User: The target is a nuclear transport factor 2 family protein from Actinomycetota: MPLDLPYPDDDDRSARAASLRSRDAVQAGDKERWLSLFTEDAVVADPVGPSVFDEVGDGHRGPDAIAAFWDAAIAPNSVHMDIYRSHAGANQVANVATVTTTLGDGSQAEIDIVAVYTIDETSGLIESMRAYWEMSAMRFRPAPTD

The starting antibody Fv is: VH: QVQLQESGPGLVKPSETLSLTCTVSGFNLEHGLLHWVRQAPGKGLEWLGVILVDVYESYNTPFTSRLTISVDTSKNQFSLKLSSVTAADTAVYYCARELMFAIDHWGQGTLVTVSS VL: EIVLTQSPDFQSVTPKEKVTITCRASQSVKDALHWYQQKPDQSPKLLIKHASKLESGIPSRFSGSGSGTDFTLTINSLEAEDAATYYCQQAFFSPWTFGQGTKLEIK

Structure prediction before any mutation:
């Protein structure tokens, strides 16, 4: 069963809080809010390493590259994330989650991930978000019938 | 530098199987969404299908019974087989790569003529 | 299947003019709309991705706009080398589909 994590207070600067703000912005489709969660030199790697989303595998670095990732991978779709385990340590959190992406025709792509967030402790902003998952484990589901 | 090159016979007889191979370089084929697109002489572009090796494949509806796309990672190749061809299958065939949901590299194309 | 209808089918154009090509989708494709240029006897070349993002190496005289069902490709000061056929393509819904093309020729 997914964890029922309460939405963080505005002054909570923990990595877990940052991860929940990120999930909320993504699920809401709120690009401006999502981008505001990152430091100027932040990195988004999703998945980590070379992939169809990142040819070289060095991650999406800085605001322009992170915005381009949003526009290509997040904006066309509806994204939902269920977190099953959340393990915090220092300025980091590792979340074990399932991401469900709903495509335009109502079909779904589902993937289990581990996502690690590292934050700047002073601002509570994300310095890196690294999602670990393998394309070969993606599960495809047809659109629901009426 | 990403490159894709189609190869195969330029002439195929009706009712036979059209077979084409795309040889790729400059990227890891296992991390590529690999497409076939064709263009009949003087006509527009027609999407045939896509493969992501060991994960996913999808074919345009008119072709689901006749078309197979396959990958040989050891040779850096992916292939198209279209069975039971007719003159309507005469076209230039392109292989192409998708990155971040757009086709960013195309092969040069190869003309296949279906004729007796 | 999502049908993409381009306008015009053909246009004879003069260098340095501004040229506008439209693409209308039969239903919303959000921002998942791309533009390709195909010069005679050449393969297609990606110009604009995700409605408005210019592909690396493409001249800045090309731009794209729109969202949902109505999209525009603009060439802001036409050059002779821009004589080609232009295709829109949607990547929102399987099967992927192309517009019928817009051919630009130099007067």
């Amino acid at each position: 069963m997914p964890l029922d994590l309460p939405y963080p207070d505005d002054d909570d600067r923990s990595a877990r809080a940052a991860s929940l703000r990120s999930r909320d912005a993504v699920q809401a489709g709120d690009k401006e809010r999502w981008l505001s969660l990152f430091t100027e030199d932040a990195v988004v790697a999703d998945p980590v390493g070379p992939s169809v989303f990142d040819e070289v595998g060095d991650g999406h670095r800085g605001p322009d590259a992170i915005a381009a990732f949003w526009d290509a991978a997040i904006a066309p779709n509806s994204v939902h994330m269920d977190i099953y385990r959340s393990h915090a340590g220092a300025n980091q959190v590792a979340n074990v989650a399932t991401v469900t992406t709903t495509l335009g025709d109502g079909s779904q792509a589902e993937i289990d991930i581990v996502a690690v967030y590292t934050i700047d402790e002073t601002s509570g902003l994300i310095e890196s978000m690294r999602a670990y998952w393998e394309m070969s484990a993606m599960r495809f589901r047809p659109a629901p019938t009426d | 530098q990403v490159q894709l090159q189609e190869s195969g016979p330029g002439l195929v007889k009706p009712s036979e199987t059209l077979s084409l191979t795309c040889t790729v370089s400059g990227f890891n084929l296992e991390h590529g969404l690999l497409h076939w697109v064709r263009q009949a002489p003087g006509k527009g572009l027609e999407w045939l299908g896509v493969i992501l090796v060991d994960v996913y494949e999808s074919y345009n509806t008119p072709f689901t019974s006749r078309l197979t796309i396959s990958v040989d990672t050891s040779k850096n190749q992916f292939s198209l087989k279209l069975s039971s061809v007719t003159a309507a299958d005469t076209a230039v065939y392109y292989c192409a790569r998708e990155l971040m949901f757009a086709i960013d590299h195309w092969g040069q194309g190869t003309l296949v003529t279906v004729s007796s | 299947e999502i049908v993409l209808t381009q306008s015009p089918d053909f246009q004879s154009v003069t260098p340095k003019e501004k040229v506008t090509i439209t693409c209308r989708a039969s239903q919303s494709v959000k921002d998942a709309l791309h533009w390709y240029q195909q010069k005679p006897d050449q393969s297609p070349k990606l110009l604009i991705k995700h409605a408005s993002k210019l592909e690396s190496g493409i001249p800045s005289r090309f731009s794209g706009s729109g969202s949902g069902t109505d999209f525009t490709l603009t060439i802001n000061s036409l050059e002779a080398e821009d004589a080609a056929t232009y295709y829109c393509q949607q990547a929102f819904f399987s099967p992927w589909t192309f517009g019928q093309g817009t051919k630009l020729e130099i007067k």

Where does it sit on the target?

Expert: The heavy chain covers the loop from P50 to E55, helix residues F69, A72 and A73, and a patch formed by M135, S136 and F140. The light chain meets A72, P76 and the G104–D105 loop. All structures are computed, and each effect rests on a model's assessment of the interface rather than a measurement.

Heavy and light residues carry H: and L:, target residues have no prefix, and numbering is sequential along each chain. Each round mutates the template, the best design so far.

User: Compare H:F27V/H:Y56V with the template. Which binds more tightly?

Expert: The template, by a wide predicted margin. H:F27 in CDR-H1 only grazes E55, while H:Y56 in CDR-H2 rests against F140. With both rings replaced by valine, the antibody cannot be placed reliably, and neither mutation can be blamed alone.

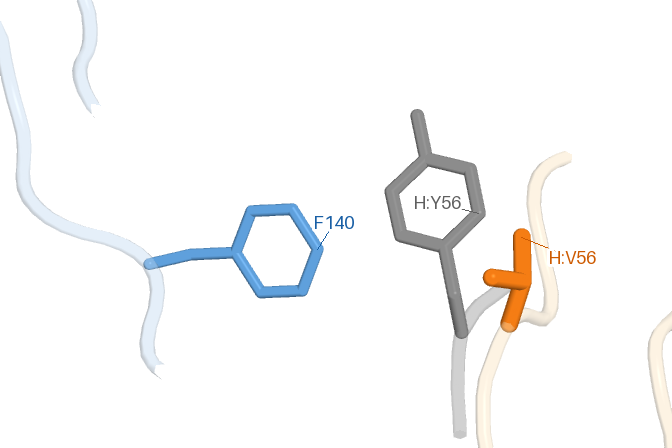
H:Y56V beside F140, with the old side chain gray, the new one orange and target residues blue. Only one of the repeated predictions is pictured each time, with dashes for its possible hydrogen bonds; the text follows the consensus of the predictions, so the two can differ.

User: Would leaving H:Y56L off the panel mean missing a better binder?

Expert: No, predicted binding declines. Leucine is hydrophobic but lacks the ring that meets F140. The variant's pose is uncertain, so the cause stays open.

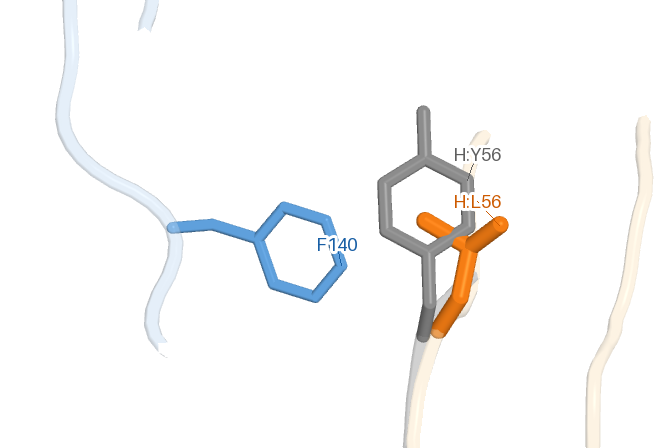
H:Y56L near F140, overlaid on the template's pose.

User: What would you expect from H:L52S?

Expert: Expect much weaker binding. H:L52 in CDR-H2 lies against M135, and the serine variant has no dependable pose. A small polar side chain probably cannot supply the hydrophobic surface that methionine favors.

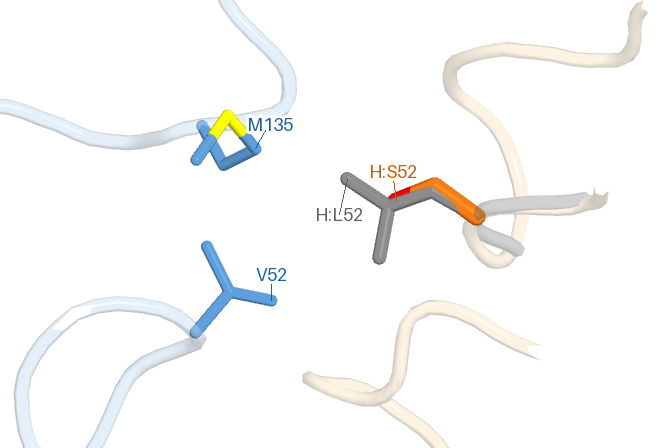
H:L52S near V52 and M135, overlaid on the template's pose.

User: H:F101N: keep or toss?

Expert: Keep; predicted binding improves, and this becomes the template. In CDR-H3, phenylalanine touches F53, A72 and A73, whereas asparagine touches only A72. H:M100 gains H60 and A68, and H:L52 gains V52, although V52 loses its contact with H:L99 and its backbone hydrogen bond with H:M100. Removing the ring may let the loop settle differently against the helix.

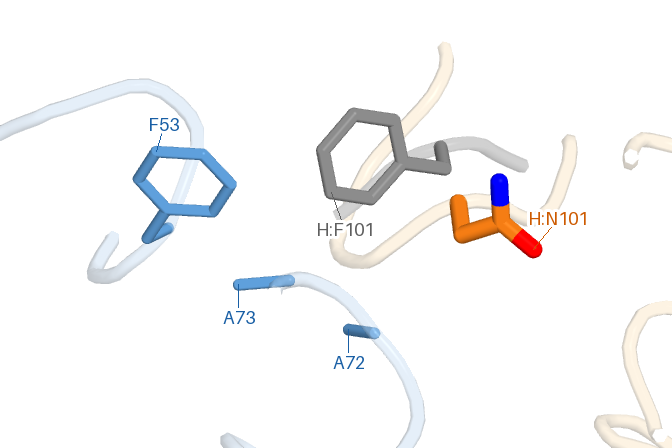
H:F101N with F53, A72 and A73.

User: I'm thinking about H:N101P. Worth it?

Expert: Not for binding; little change is expected, so asparagine stays. Proline also touches A72. H:L99 and H:M100 pack against V52 and the backbone hydrogen bond returns, but H:M100 leaves H60, A68 and A72. These shifts may offset one another.

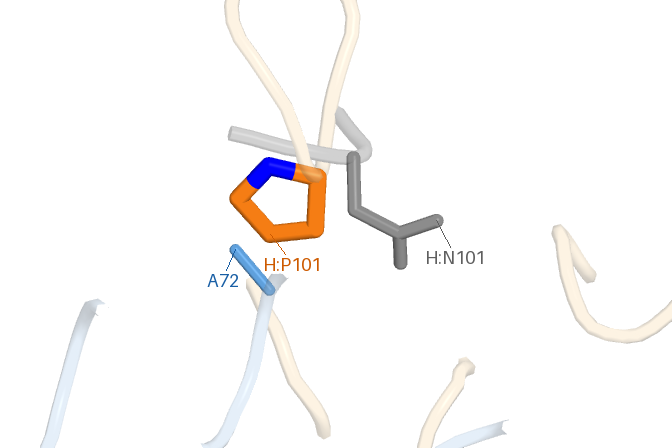
H:N101P beside A72.

User: Could H:V55W give a tighter hold?

Expert: No, a far looser one is predicted. H:V55 in CDR-H2 fits against M135 and F140. Tryptophan may be too bulky for that space, though there is no trustworthy pose to confirm it.

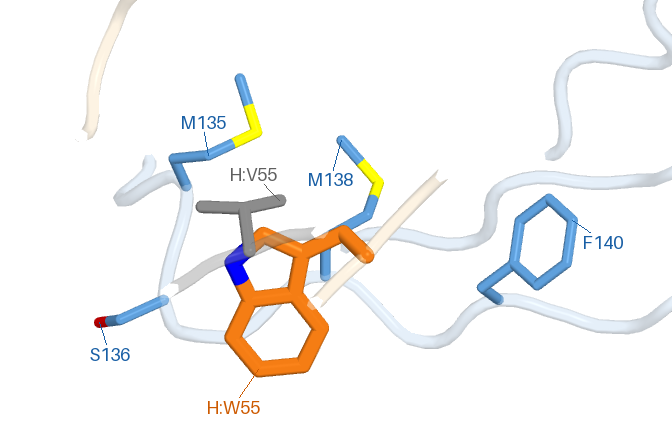
H:V55W with M135, S136, M138 and F140.

User: Which binds more tightly, H:R97L/H:L99F or the template?

Expert: The template is predicted to, by far. Both CDR-H3 residues meet E55, H:R97 through a salt bridge and H:L99 through packing, and the variant cannot be positioned with confidence. Losing the charge pair is a plausible cause, but this round does not separate the mutations.

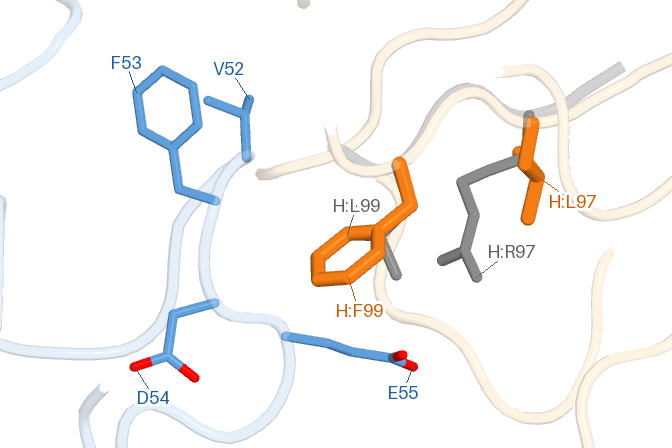
H:R97L/H:L99F with V52, F53, D54 and E55.

User: Would leaving out L:F93A mean missing a better binder?

Expert: Yes, it is predicted to bind far better and becomes the template. Alanine in CDR-L3 keeps phenylalanine's contacts with G104 and D105, and L:A32 now reaches P76. Glycine offers only backbone to pack against, so a methyl group may allow a closer fit than a large ring.

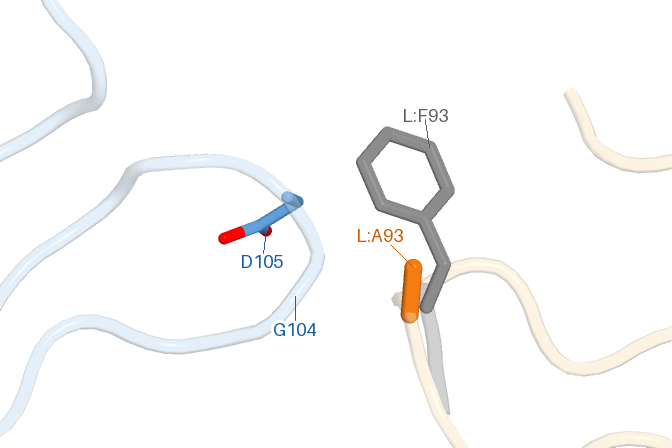
L:F93A beside G104 and D105.

User: What should I expect from L:F92T?

Expert: Expect weaker binding. This CDR-L3 phenylalanine spans P76 and G104. Threonine's backbone hydrogen-bonds to that of G104, but the packing disappears, and H:M100 loses F69. The new bond apparently cannot replace the ring's broad surface.

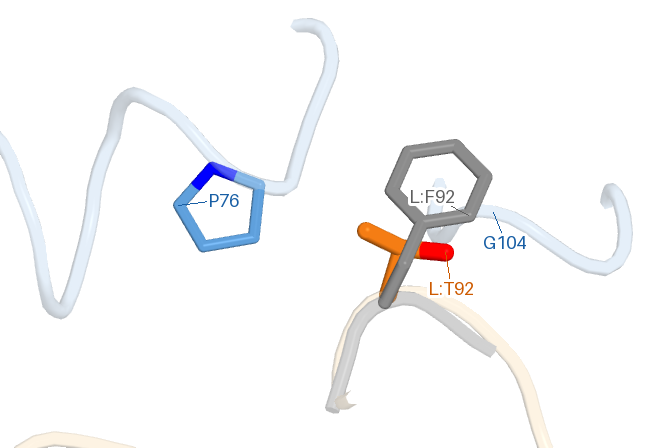
L:F92T with P76 and G104.

User: L:K30L: keep or toss?

Expert: Toss; predicted binding worsens sharply. The CDR-L1 lysine lies against P76 and hydrogen-bonds to the N77 backbone. Leucine's side chain cannot donate that bond, which may explain the drop, although the variant's placement is uncertain.

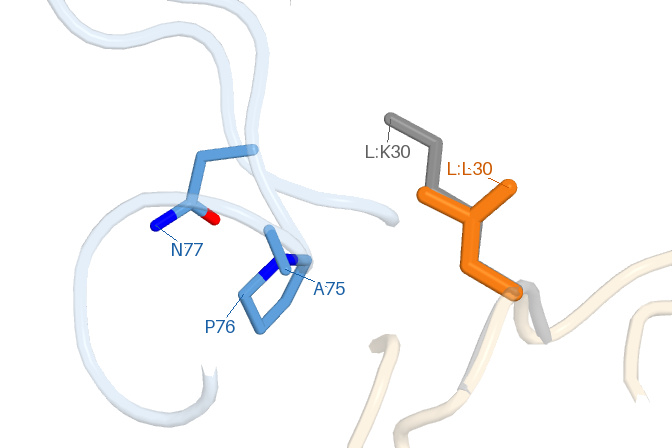
L:K30L near A75, P76 and N77, overlaid on the template's pose.

User: Is L:D31I/L:A32T worth trying?

Expert: Probably, yes. A gain is predicted, and both CDR-L1 mutations join the template. Aspartate has no steady contact, whereas isoleucine packs against D71 and A75. Threonine retains alanine's contact with P76. L:K30 also gains a hydrogen bond to the A75 backbone, and H:L99 regains V52. Replacing a negative charge near D71 with hydrophobic surface could help, but neither mutation is isolated.

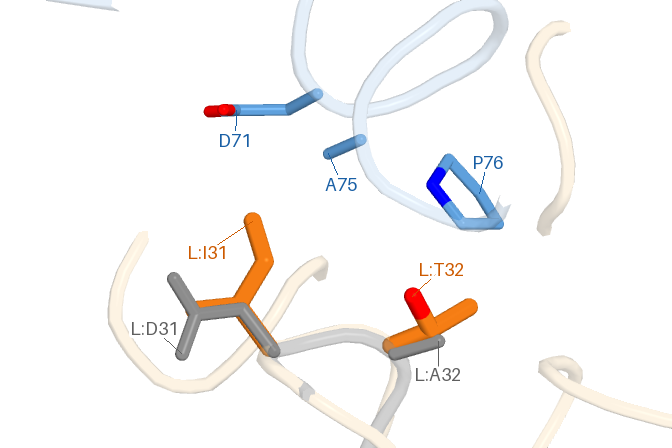
L:D31I/L:A32T with D71, A75 and P76.

User: Could H:Y56V alone tighten the hold?

Expert: No, the modelled hold stays similar, and tyrosine remains. Valine still touches F140, and L:K30 picks up a hydrogen bond to the N77 backbone. A ring therefore seems unnecessary here. That casts suspicion on H:F27V in the first round, though the template has since changed. The contacts don't explain why leucine fares worse.

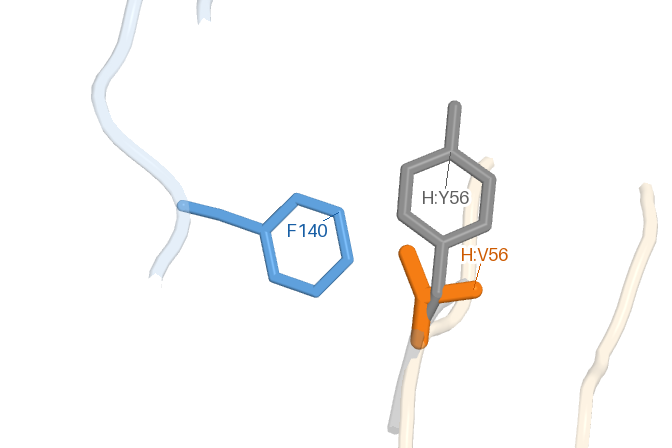
H:Y56V beside F140.

User: Compare H:M100F with the template. Which binds more tightly?

Expert: The template, in the prediction. Both side chains contact F53, H60, A68, F69 and A72. However, the current template has the backbone hydrogen bond from H:M100 to V52, and the variant loses it, along with H:L99's contact there. Flexible methionine may fill this pocket while leaving the backbone better placed.

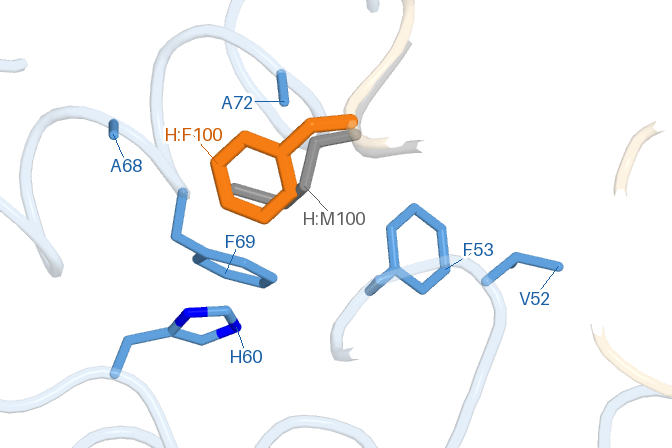
H:M100F among V52, F53, H60, A68, F69 and A72.

User: Would skipping L:T32L/L:A93L mean missing a better binder?

Expert: No, computed binding falls steeply. The leucines keep the same partners, P76 for L:L32 and G104 and D105 for L:L93. Elsewhere, L:I31 loses A75, L:H50 loses its hydrogen bond to the D71 backbone, and H:L99 loses V52. Extra bulk at either position may push neighboring residues off the target.

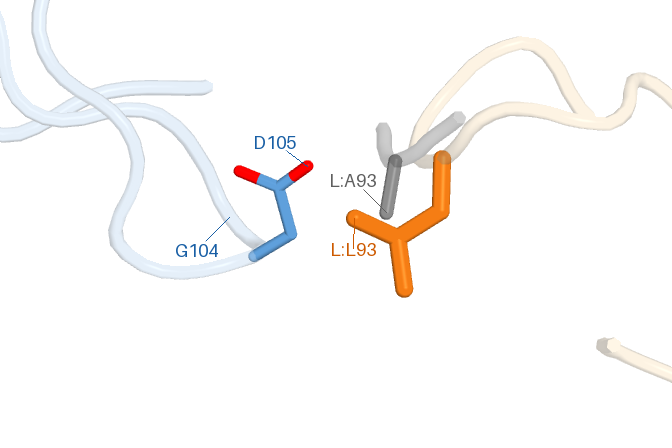
L:A93L beside G104 and D105.

User: What would you expect from H:L99Y/L:A93N?

Expert: Expect roughly unchanged binding, so the template stands. Tyrosine trades V52 for F53 and D54, keeps E55 and hydrogen-bonds to its backbone. Asparagine keeps G104 and replaces packing against D105 with a hydrogen bond to that residue's backbone. H:M100 loses its bond to V52. New hydrogen bonds need not bring a net gain, partly because polar groups must give up water to form them.

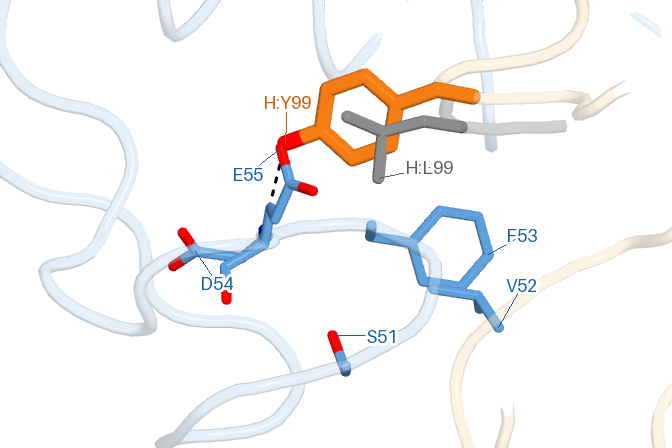
H:L99Y along the loop from S51 to E55.

User: H:L99F alone: keep or toss?

Expert: Either; predicted binding is about the same, so leucine stays. Phenylalanine keeps E55 and exchanges V52 for F53 and D54, while the backbone bond between H:M100 and V52 disappears. This tolerance suggests that H:R97L drives the large loss when the two are combined, although that round uses an earlier template.

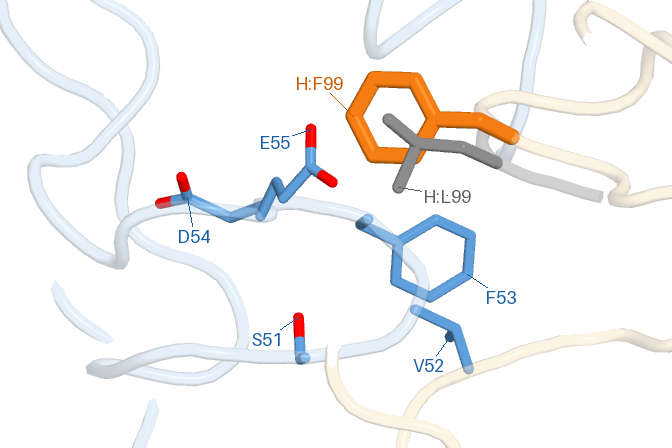
H:L99F along the loop from S51 to E55.

User: Which design is best overall?

Expert: The one carrying H:F101N/L:D31I/L:A32T/L:F93A, predicted to bind far better than the start: VH: QVQLQESGPGLVKPSETLSLTCTVSGFNLEHGLLHWVRQAPGKGLEWLGVILVDVYESYNTPFTSRLTISVDTSKNQFSLKLSSVTAADTAVYYCARELMNAIDHWGQGTLVTVSS VL: EIVLTQSPDFQSVTPKEKVTITCRASQSVKITLHWYQQKPDQSPKLLIKHASKLESGIPSRFSGSGSGTDFTLTINSLEAEDAATYYCQQAFASPWTFGQGTKLEIK

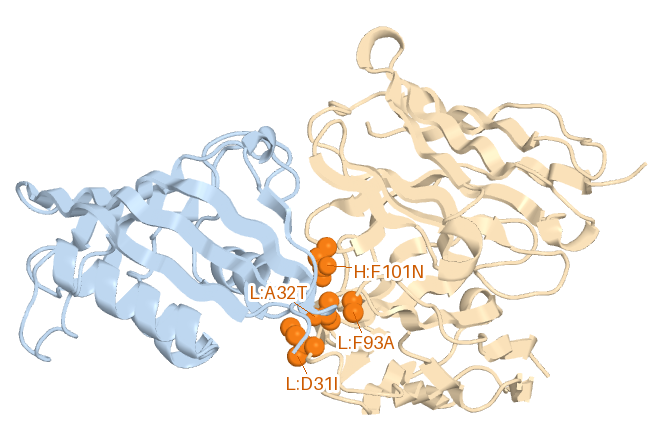
The final complex, with the target pale blue, the binder pale orange and side chains that differ from the start as orange spheres.

User: What does this target want from a binder?

Expert: In CDR-H3, the predictions favor a positive H:R97 opposite E55 and a flexible, hydrophobic H:M100 between F53 and the helix bearing F69. Beside A72, H:101 does better with compact asparagine or proline than with phenylalanine, while H:99 accepts leucine or an aromatic ring. In CDR-H2, the M135 and F140 patch suits the moderate hydrophobic side chains of H:L52 and H:V55, with tyrosine or valine at H:56.

On the light chain, they favor a hydrogen bond donor at L:K30 for the backbone around P76, a ring at L:F92 spanning P76 and G104, and a small residue at L:93. L:I31 and L:T32 are favored as a pair against D71, A75 and P76.

They argue against removing the likely anchors at H:L52, H:R97, L:K30 and L:F92, and against large rings at H:55, H:100, H:101 or L:93. Leucine at H:56, or at L:32 and L:93 together, is also disfavored. Throughout, a side chain that lets its neighbors stay seated appears to matter more than one that simply touches more of the target.